# Nanobody mutations at an interface with ribonuclease P protein

The target was the ribonuclease P protein component from Rhodospirillales.

Target sequence: MARKNENQLLNTIKKRADFLKASKTRCKYVAPSLIVQSREHTSDEIKIIGSLSSRVGFTVSKKVGNSVVRNRVKRRLRAAARSLMPKYSMPNHDIVIIGRKKAVEKTFTEISIDLKKALLNLSHQ

Starting nanobody, numbered sequentially along the chain: QVQLVESGGGLVQAGGSLRLSCAASGSTDDIYIWGWYRQAPGKQRELVAAIGSVGKTFYADSVKGRFTLSRDNAKNTVYLQMNSLKPEDTAVYYCNVQSDGSYWGQGTQVTVSS

In silico complex, binder last:
Amino acid sequence: MARKNENQLLNTIKKRADFLKASKTRCKYVAPSLIVQSREHTSDEIKIIGSLSSRVGFTVSKKVGNSVVRNRVKRRLRAAARSLMPKYSMPNHDIVIIGRKKAVEKTFTEISIDLKKALLNLSHQ
Amino acid sequence: QVQLVESGGGLVQAGGSLRLSCAASGSTDDIYIWGWYRQAPGKQRELVAAIGSVGKTFYADSVKGRFTLSRDNAKNTVYLQMNSLKPEDTAVYYCNVQSDGSYWGQGTQVTVSS
């Protein structure tokens, strides 16, 4: 049996410039533990990134806490995304998931519910 | 393993419309992206439109506003409605799906005369 999508590593956004492009989008969803931004790739970007590519990036505001706290939140966001992103694919988009302060106190299930709602909402815009 | 059958191509005057269909059979439950590509003679194959598992669409800049991709989950079929066709839309159009691998249809010719 071939491996399921959860064994595939997330295709991640690596450059700060691409995070900045996503920050300017009007396509976003705000939830208690996180914010999700989506940005469609341009035709020029597709030539470099590849067709049907869906990339994800993670940031956590400095207001959330120190580096230990922020890294823990980021790790939990990444785990939620690995579970959900294959099912809620957005072809040729960059998705940035921003951890909010409430993510520190939320359970993994609550974070995952917030992310699922965000991805569903953005998939219908 | 997924098999794809395209249909709906043909010859049409500029300004006209065509509707392409791509029907999937086999192991279709795990398809997470449907795509349409096209290839004109002497050119590289290019992505035209794609739709994700819950309905998010993507369109190439050259077709935005003229082409509409839709999906009928009950029939495991996607449709590409092509309006306001131009001679530069002339190409072989290929359906592609992403699942446990990447699968392609045989292609259907679209020819737009001026």

All structures and all effects of mutations were computed by a predictive model, and none was measured.

## CDR3 and CDR2 position 53

The first mutant carried glutamate in place of Gln98, a CDR3 residue that rested against target Leu52. It came out far behind the starting design in the prediction, and the model could not place it reliably on the target. Glutamate has nearly the shape of glutamine, so the likely problem was a charge next to a hydrophobic side chain.

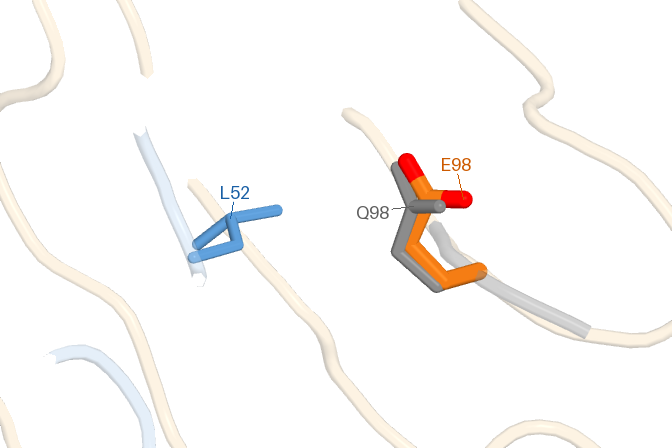
Glutamate in place of binder Gln98 beside target Leu52, with the old side chain gray, the new one orange and target residues blue. These views use one predicted model apiece and draw its polar contacts as dashes; the text goes by what most predictions agree on, which may be fewer bonds.

In CDR2, alanine was put in place of Ser53, which formed a hydrogen bond with the backbone of target Lys87. The prediction left this mutant far behind, without a dependable binding geometry. Alanine lacks the hydroxyl, which suggested that this stretch of target backbone needed a polar partner.

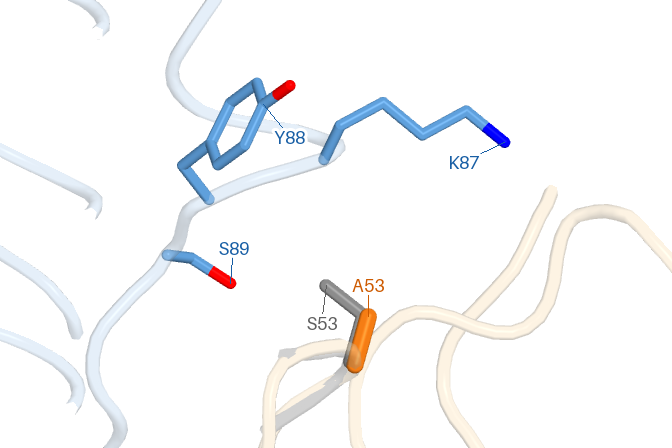
Alanine in place of binder Ser53, with target Lys87, Tyr88 and Ser89.

Arginine was tested in place of Asp100, a CDR3 residue with no consistent target contact. This mutant came out ahead in the prediction and became the working design. Arg100 lay against target Asn7, probably helped by its greater reach. Elsewhere, binder Tyr32 met target Pro86, binder Tyr37 hydrogen-bonded to the backbone of target Leu52, and binder Leu47 shifted from target Ser51 to Ile46. Binder Ile33 and Lys56 lost touch with target Ser89 and His93, respectively. The gain may have reflected this wider adjustment as much as the arginine's own contact.

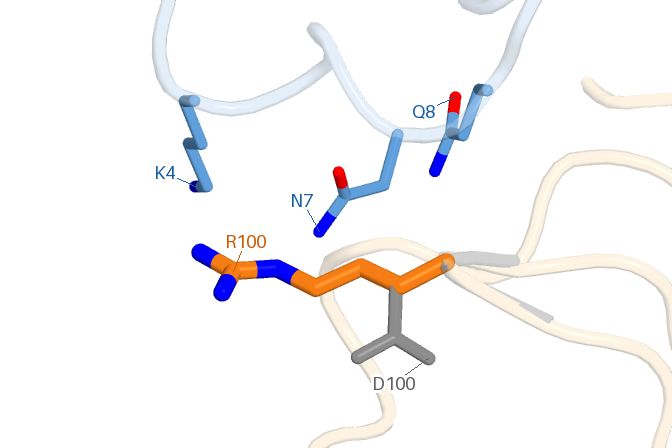
Arginine in place of binder Asp100, with target Lys4, Asn7 and Gln8.

Valine was then put in place of Arg100, the residue lying against target Asn7. It fell far behind the working design, and its predicted position on the target was uncertain. A short, nonpolar side chain was probably a poor match for the target's polar N-terminal segment.

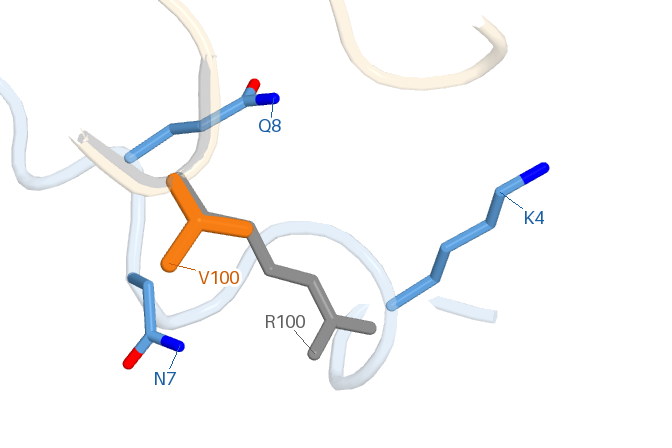
Valine in place of binder Arg100, with target Lys4, Asn7 and Gln8.

## CDR1 and CDR2 along the target's 86–93 segment

Another mutant had tryptophan in place of Gly35, a CDR1 residue that only grazed target Leu52. It came out far behind in the prediction, and no credible complex emerged. The large indole ring may have crowded the space that the target leucine occupied.

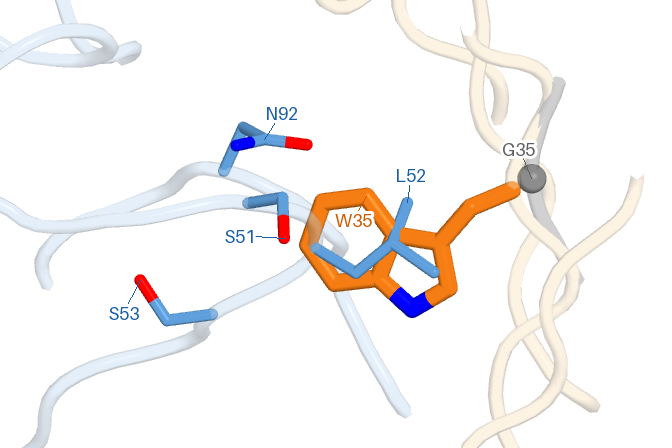
Tryptophan in place of binder Gly35, with target Ser51, Leu52, Ser53 and Asn92.

Isoleucine was tried in place of CDR2 Lys56, which lay along target Met90, Pro91 and Ser123 and hydrogen-bonded to the backbone of target Gln125. The model ranked it far behind and could not settle on a placement. Lysine offers a long, flexible chain for packing and an amine for hydrogen bonding, and the shorter, branched isoleucine probably could not fill both roles.

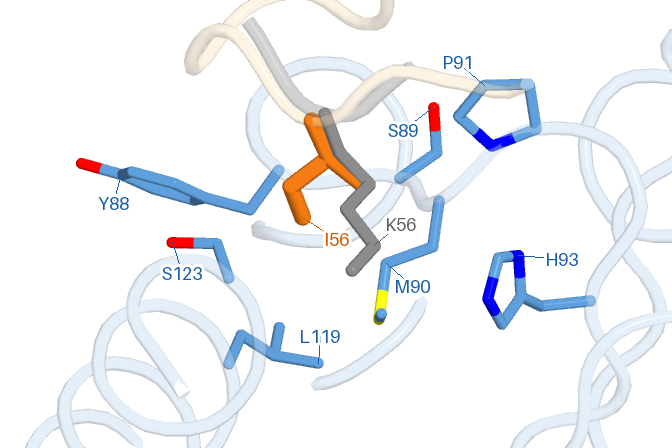
Isoleucine in place of binder Lys56, with target residues including Met90, Pro91, His93 and Ser123.

Asparagine was introduced in place of Ser53. In the working design, this serine touched target Lys87, hydrogen-bonded to the backbone of target Pro86, and bonded to target Ser89 through both its side chain and its backbone. The mutant came out ahead in the prediction and was adopted as the working design. Asn53 kept the Pro86 bond and its own backbone bond to Ser89 but gave up the other contacts, while binder Lys56 regained target His93. Together with the alanine result, this suggested a need for a hydrogen-bonding side chain, although the contacts did not explain why asparagine outdid serine.

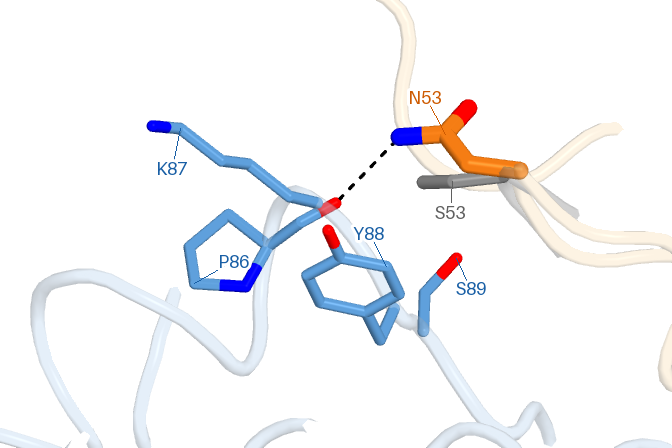
Asparagine in place of binder Ser53, with target Pro86, Lys87, Tyr88 and Ser89.

Proline was put in place of Ile51, a CDR2 residue in marginal contact with target Pro91. The prediction put the mutant far behind, with no trustworthy arrangement of the two proteins. Proline restricts the backbone and removes its amide hydrogen, so it may have distorted the strand leading into the CDR2 loop.

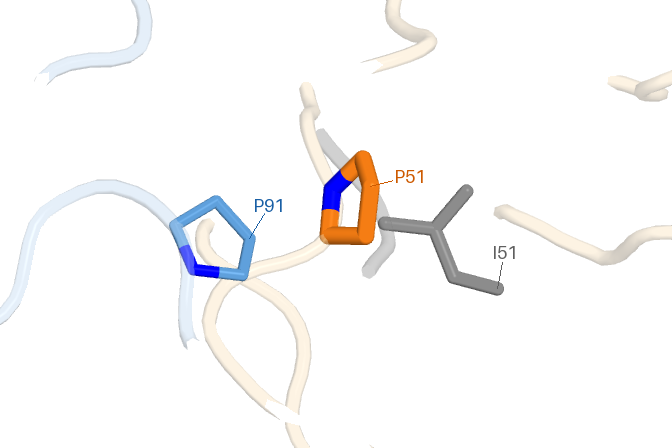
Proline in place of binder Ile51, beside target Pro91.

In CDR1, alanine was tested in place of Ile33, which sat against target Leu52 and Pro91. It came out ahead in the prediction, and the mutation was carried into the working design. Ala33 still touched target Leu52, but both it and binder Lys56 lost contact with target Pro91. No new contact accounted for the gain, though a smaller side chain may have let the surfaces fit together more easily.

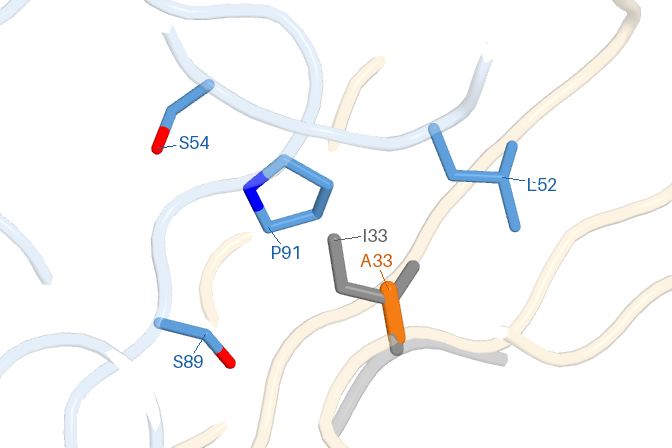
Alanine in place of binder Ile33, with target Leu52, Ser54, Ser89 and Pro91.

Next came lysine in place of CDR1 Tyr32, which leaned on target Leu9 and Pro86 and hydrogen-bonded through its backbone to target Ser89. This mutant finished behind the working design in the prediction. Lys32 kept only the backbone bond. Binder Ala33 moved from target Leu52 to Pro91, binder Leu47 lost target Ile46, and binder Asn53 added hydrogen bonds to target Ser89. Those bonds apparently did not make up for the lost packing, including that of the aromatic ring.

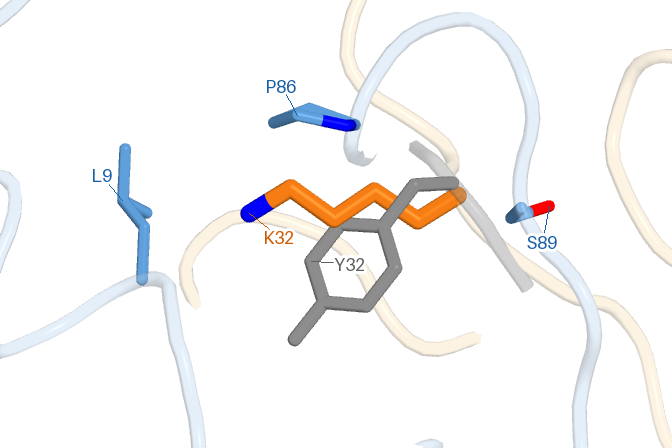
Lysine in place of binder Tyr32, with target Leu9, Pro86 and Ser89.

## Around target Leu52, Pro91 and Asn92

Glutamate in place of Gln98 was tested again, now in the updated working design, where the glutamine still touched target Leu52. As before, it came out far behind in the prediction and could not be positioned with confidence. The intervening mutations had apparently not made a negative charge acceptable there.

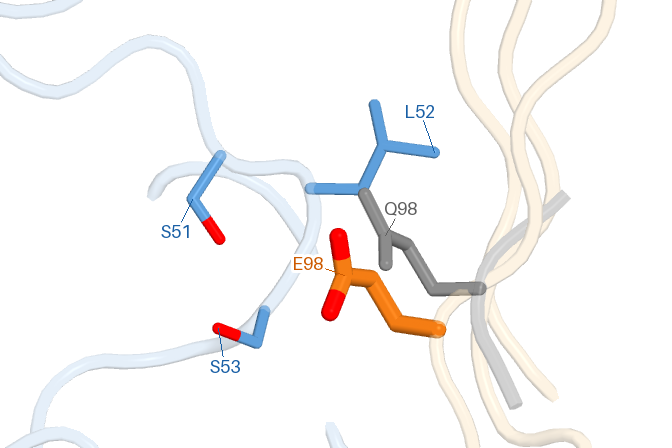
Glutamate in place of binder Gln98, with target Ser51, Leu52 and Ser53.

Lysine in place of Gln98 brought the opposite charge to the same contact with target Leu52. It too landed far behind, with no reliable predicted complex. Since both charges fared poorly, the site seemed to prefer a neutral side chain, perhaps because a charge is costly to shield from water beside a leucine.

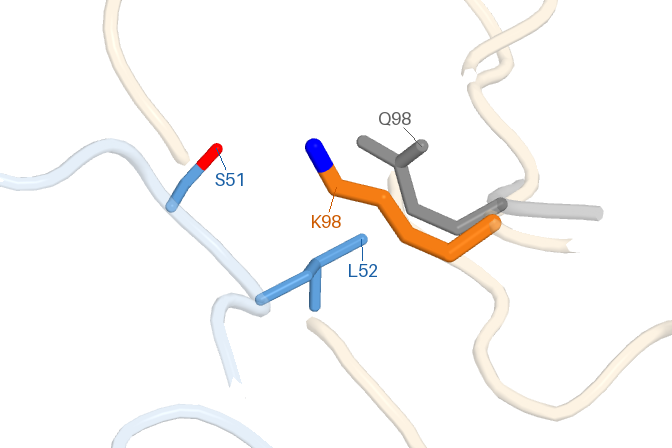
Lysine in place of binder Gln98, with target Ser51 and Leu52.

In CDR2, tyrosine was put in place of Gly52, which lightly brushed target Ser89 and Pro91. The mutant trailed far behind in the prediction, and its placement was unresolved. Having no side chain probably allowed glycine to bring the loop close to the target, leaving little room for a ring.

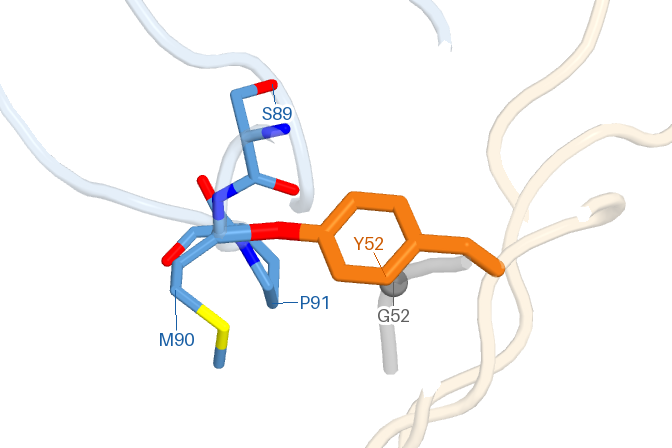
Tyrosine in place of binder Gly52, with target Ser89, Met90 and Pro91.

Tyrosine was also tried in place of Phe58, a CDR2 residue that nestled against target Glu40, Ile46 and Asn92. It came out behind in the prediction. Tyr58 kept the same partners, and binder Tyr37 gained a hydrogen bond to target Ser51, so the contacts did not explain the setback. The added hydroxyl may have been partly buried without a partner.

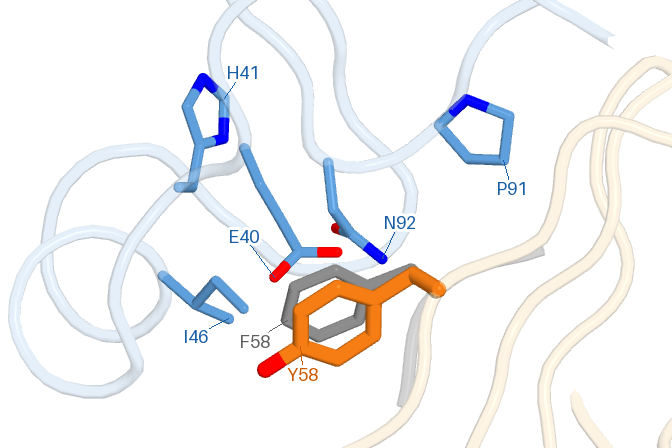
Tyrosine in place of binder Phe58, with target residues including Glu40, Ile46 and Asn92.

## The target's N-terminal segment and the Pro86–Pro91 loop

Leucine was tested in place of Arg100, which by this stage lay near the similarly charged target Arg3. The prediction placed the mutant far behind and gave no convincing complex. Removing a possible repulsion therefore did not help. As with valine, a nonpolar side chain appeared unsuited to this polar region.

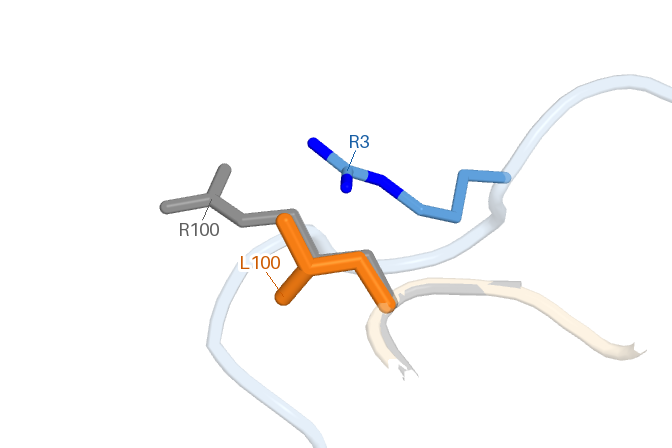
Leucine in place of binder Arg100, near target Arg3.

Histidine was put in place of Tyr32, whose contacts were still with target Leu9, Pro86 and Ser89. This mutant came out about level in the prediction, and the working design kept its tyrosine. His32 preserved the Pro86 contact and its backbone bond to Ser89 but lost Leu9, while binder Gln98 lost target Leu52. Comparison with lysine suggested that a flat ring against target Pro86 mattered more than reaching Leu9.

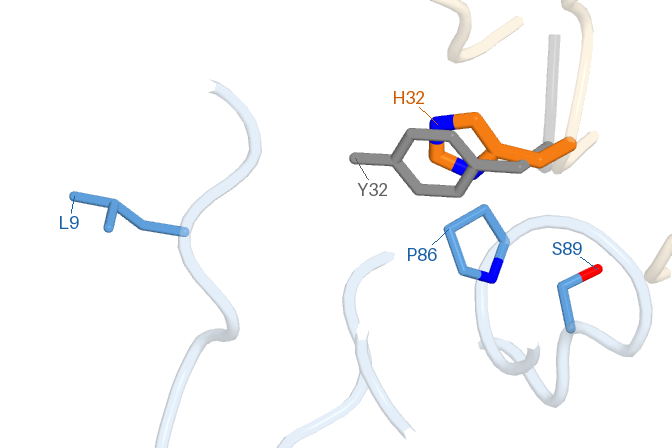
Histidine in place of binder Tyr32, with target Leu9, Pro86 and Ser89.

Aspartate in place of Arg100 restored the original residue near target Arg3. It came out far behind in the prediction, with no well-defined binding geometry, even though opposite charges might have been expected to attract. Arginine had thus done better than aspartate, valine and leucine. Its long, polar side chain may have suited the region, but the contacts did not explain the size of its advantage.

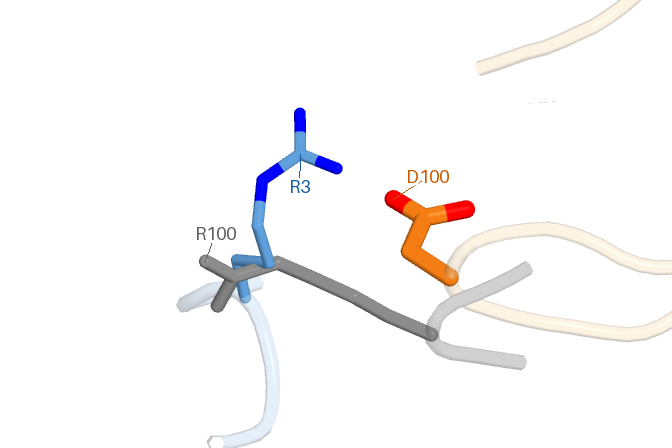
Aspartate in place of binder Arg100, near target Arg3.

Methionine was introduced in place of CDR2 Ala50, which sat against target Pro91. The mutant ended far behind in the prediction and could not be placed dependably. The alanine's methyl group probably filled the available space, so a longer side chain would have pushed the surfaces apart.

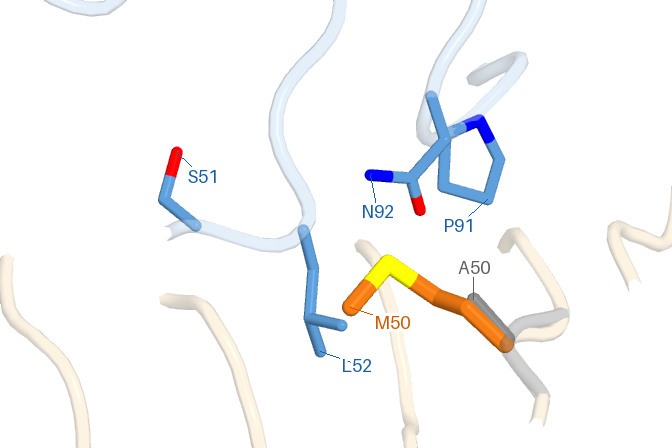
Methionine in place of binder Ala50, with target Ser51, Leu52, Pro91 and Asn92.

## The overall interface

The best design carried alanine in place of Ile33, asparagine in place of Ser53 and arginine in place of Asp100. It came out far ahead of the starting design in the prediction, and its interface was modelled with confidence.

Final sequence: QVQLVESGGGLVQAGGSLRLSCAASGSTDDIYAWGWYRQAPGKQRELVAAIGNVGKTFYADSVKGRFTLSRDNAKNTVYLQMNSLKPEDTAVYYCNVQSRGSYWGQGTQVTVSS

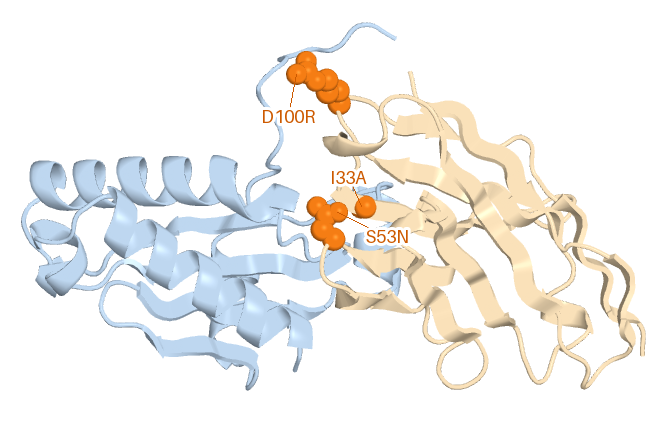
The final complex, with the target pale blue, the binder pale orange and the side chains of binder Ala33, Asn53 and Arg100 as orange spheres.

The predictions favored a close fit around target Leu52 and the target's 86–93 segment. Small residues suited binder positions 33, 35, 50 and 52, facing target Leu52 and Pro91, and neutral glutamine suited position 98. Along target Pro86 and Ser89, the model preferred a ring at binder position 32 and a hydrogen-bonding side chain at 53, with asparagine the best of those tried. It also favored the long Lys56 against target Met90, His93 and Ser123, the unsubstituted ring of Phe58 against target Glu40, Ile46 and Asn92, and Arg100 near the target's N-terminus.

Other modelled contacts were not tested by mutation. Binder Tyr37 touched target Leu52, binder Leu47 touched target Ile46, binder Val54 touched target Tyr88 and Leu120, and binder Lys64 formed a salt bridge with target Glu40.

The predictions argued against bulk at binder positions 35, 50 and 52, proline at 51, and either charge at 98. They also disfavored lysine at 32, alanine at 53, isoleucine at 56, tyrosine at 58, and nonpolar or acidic replacements for Arg100.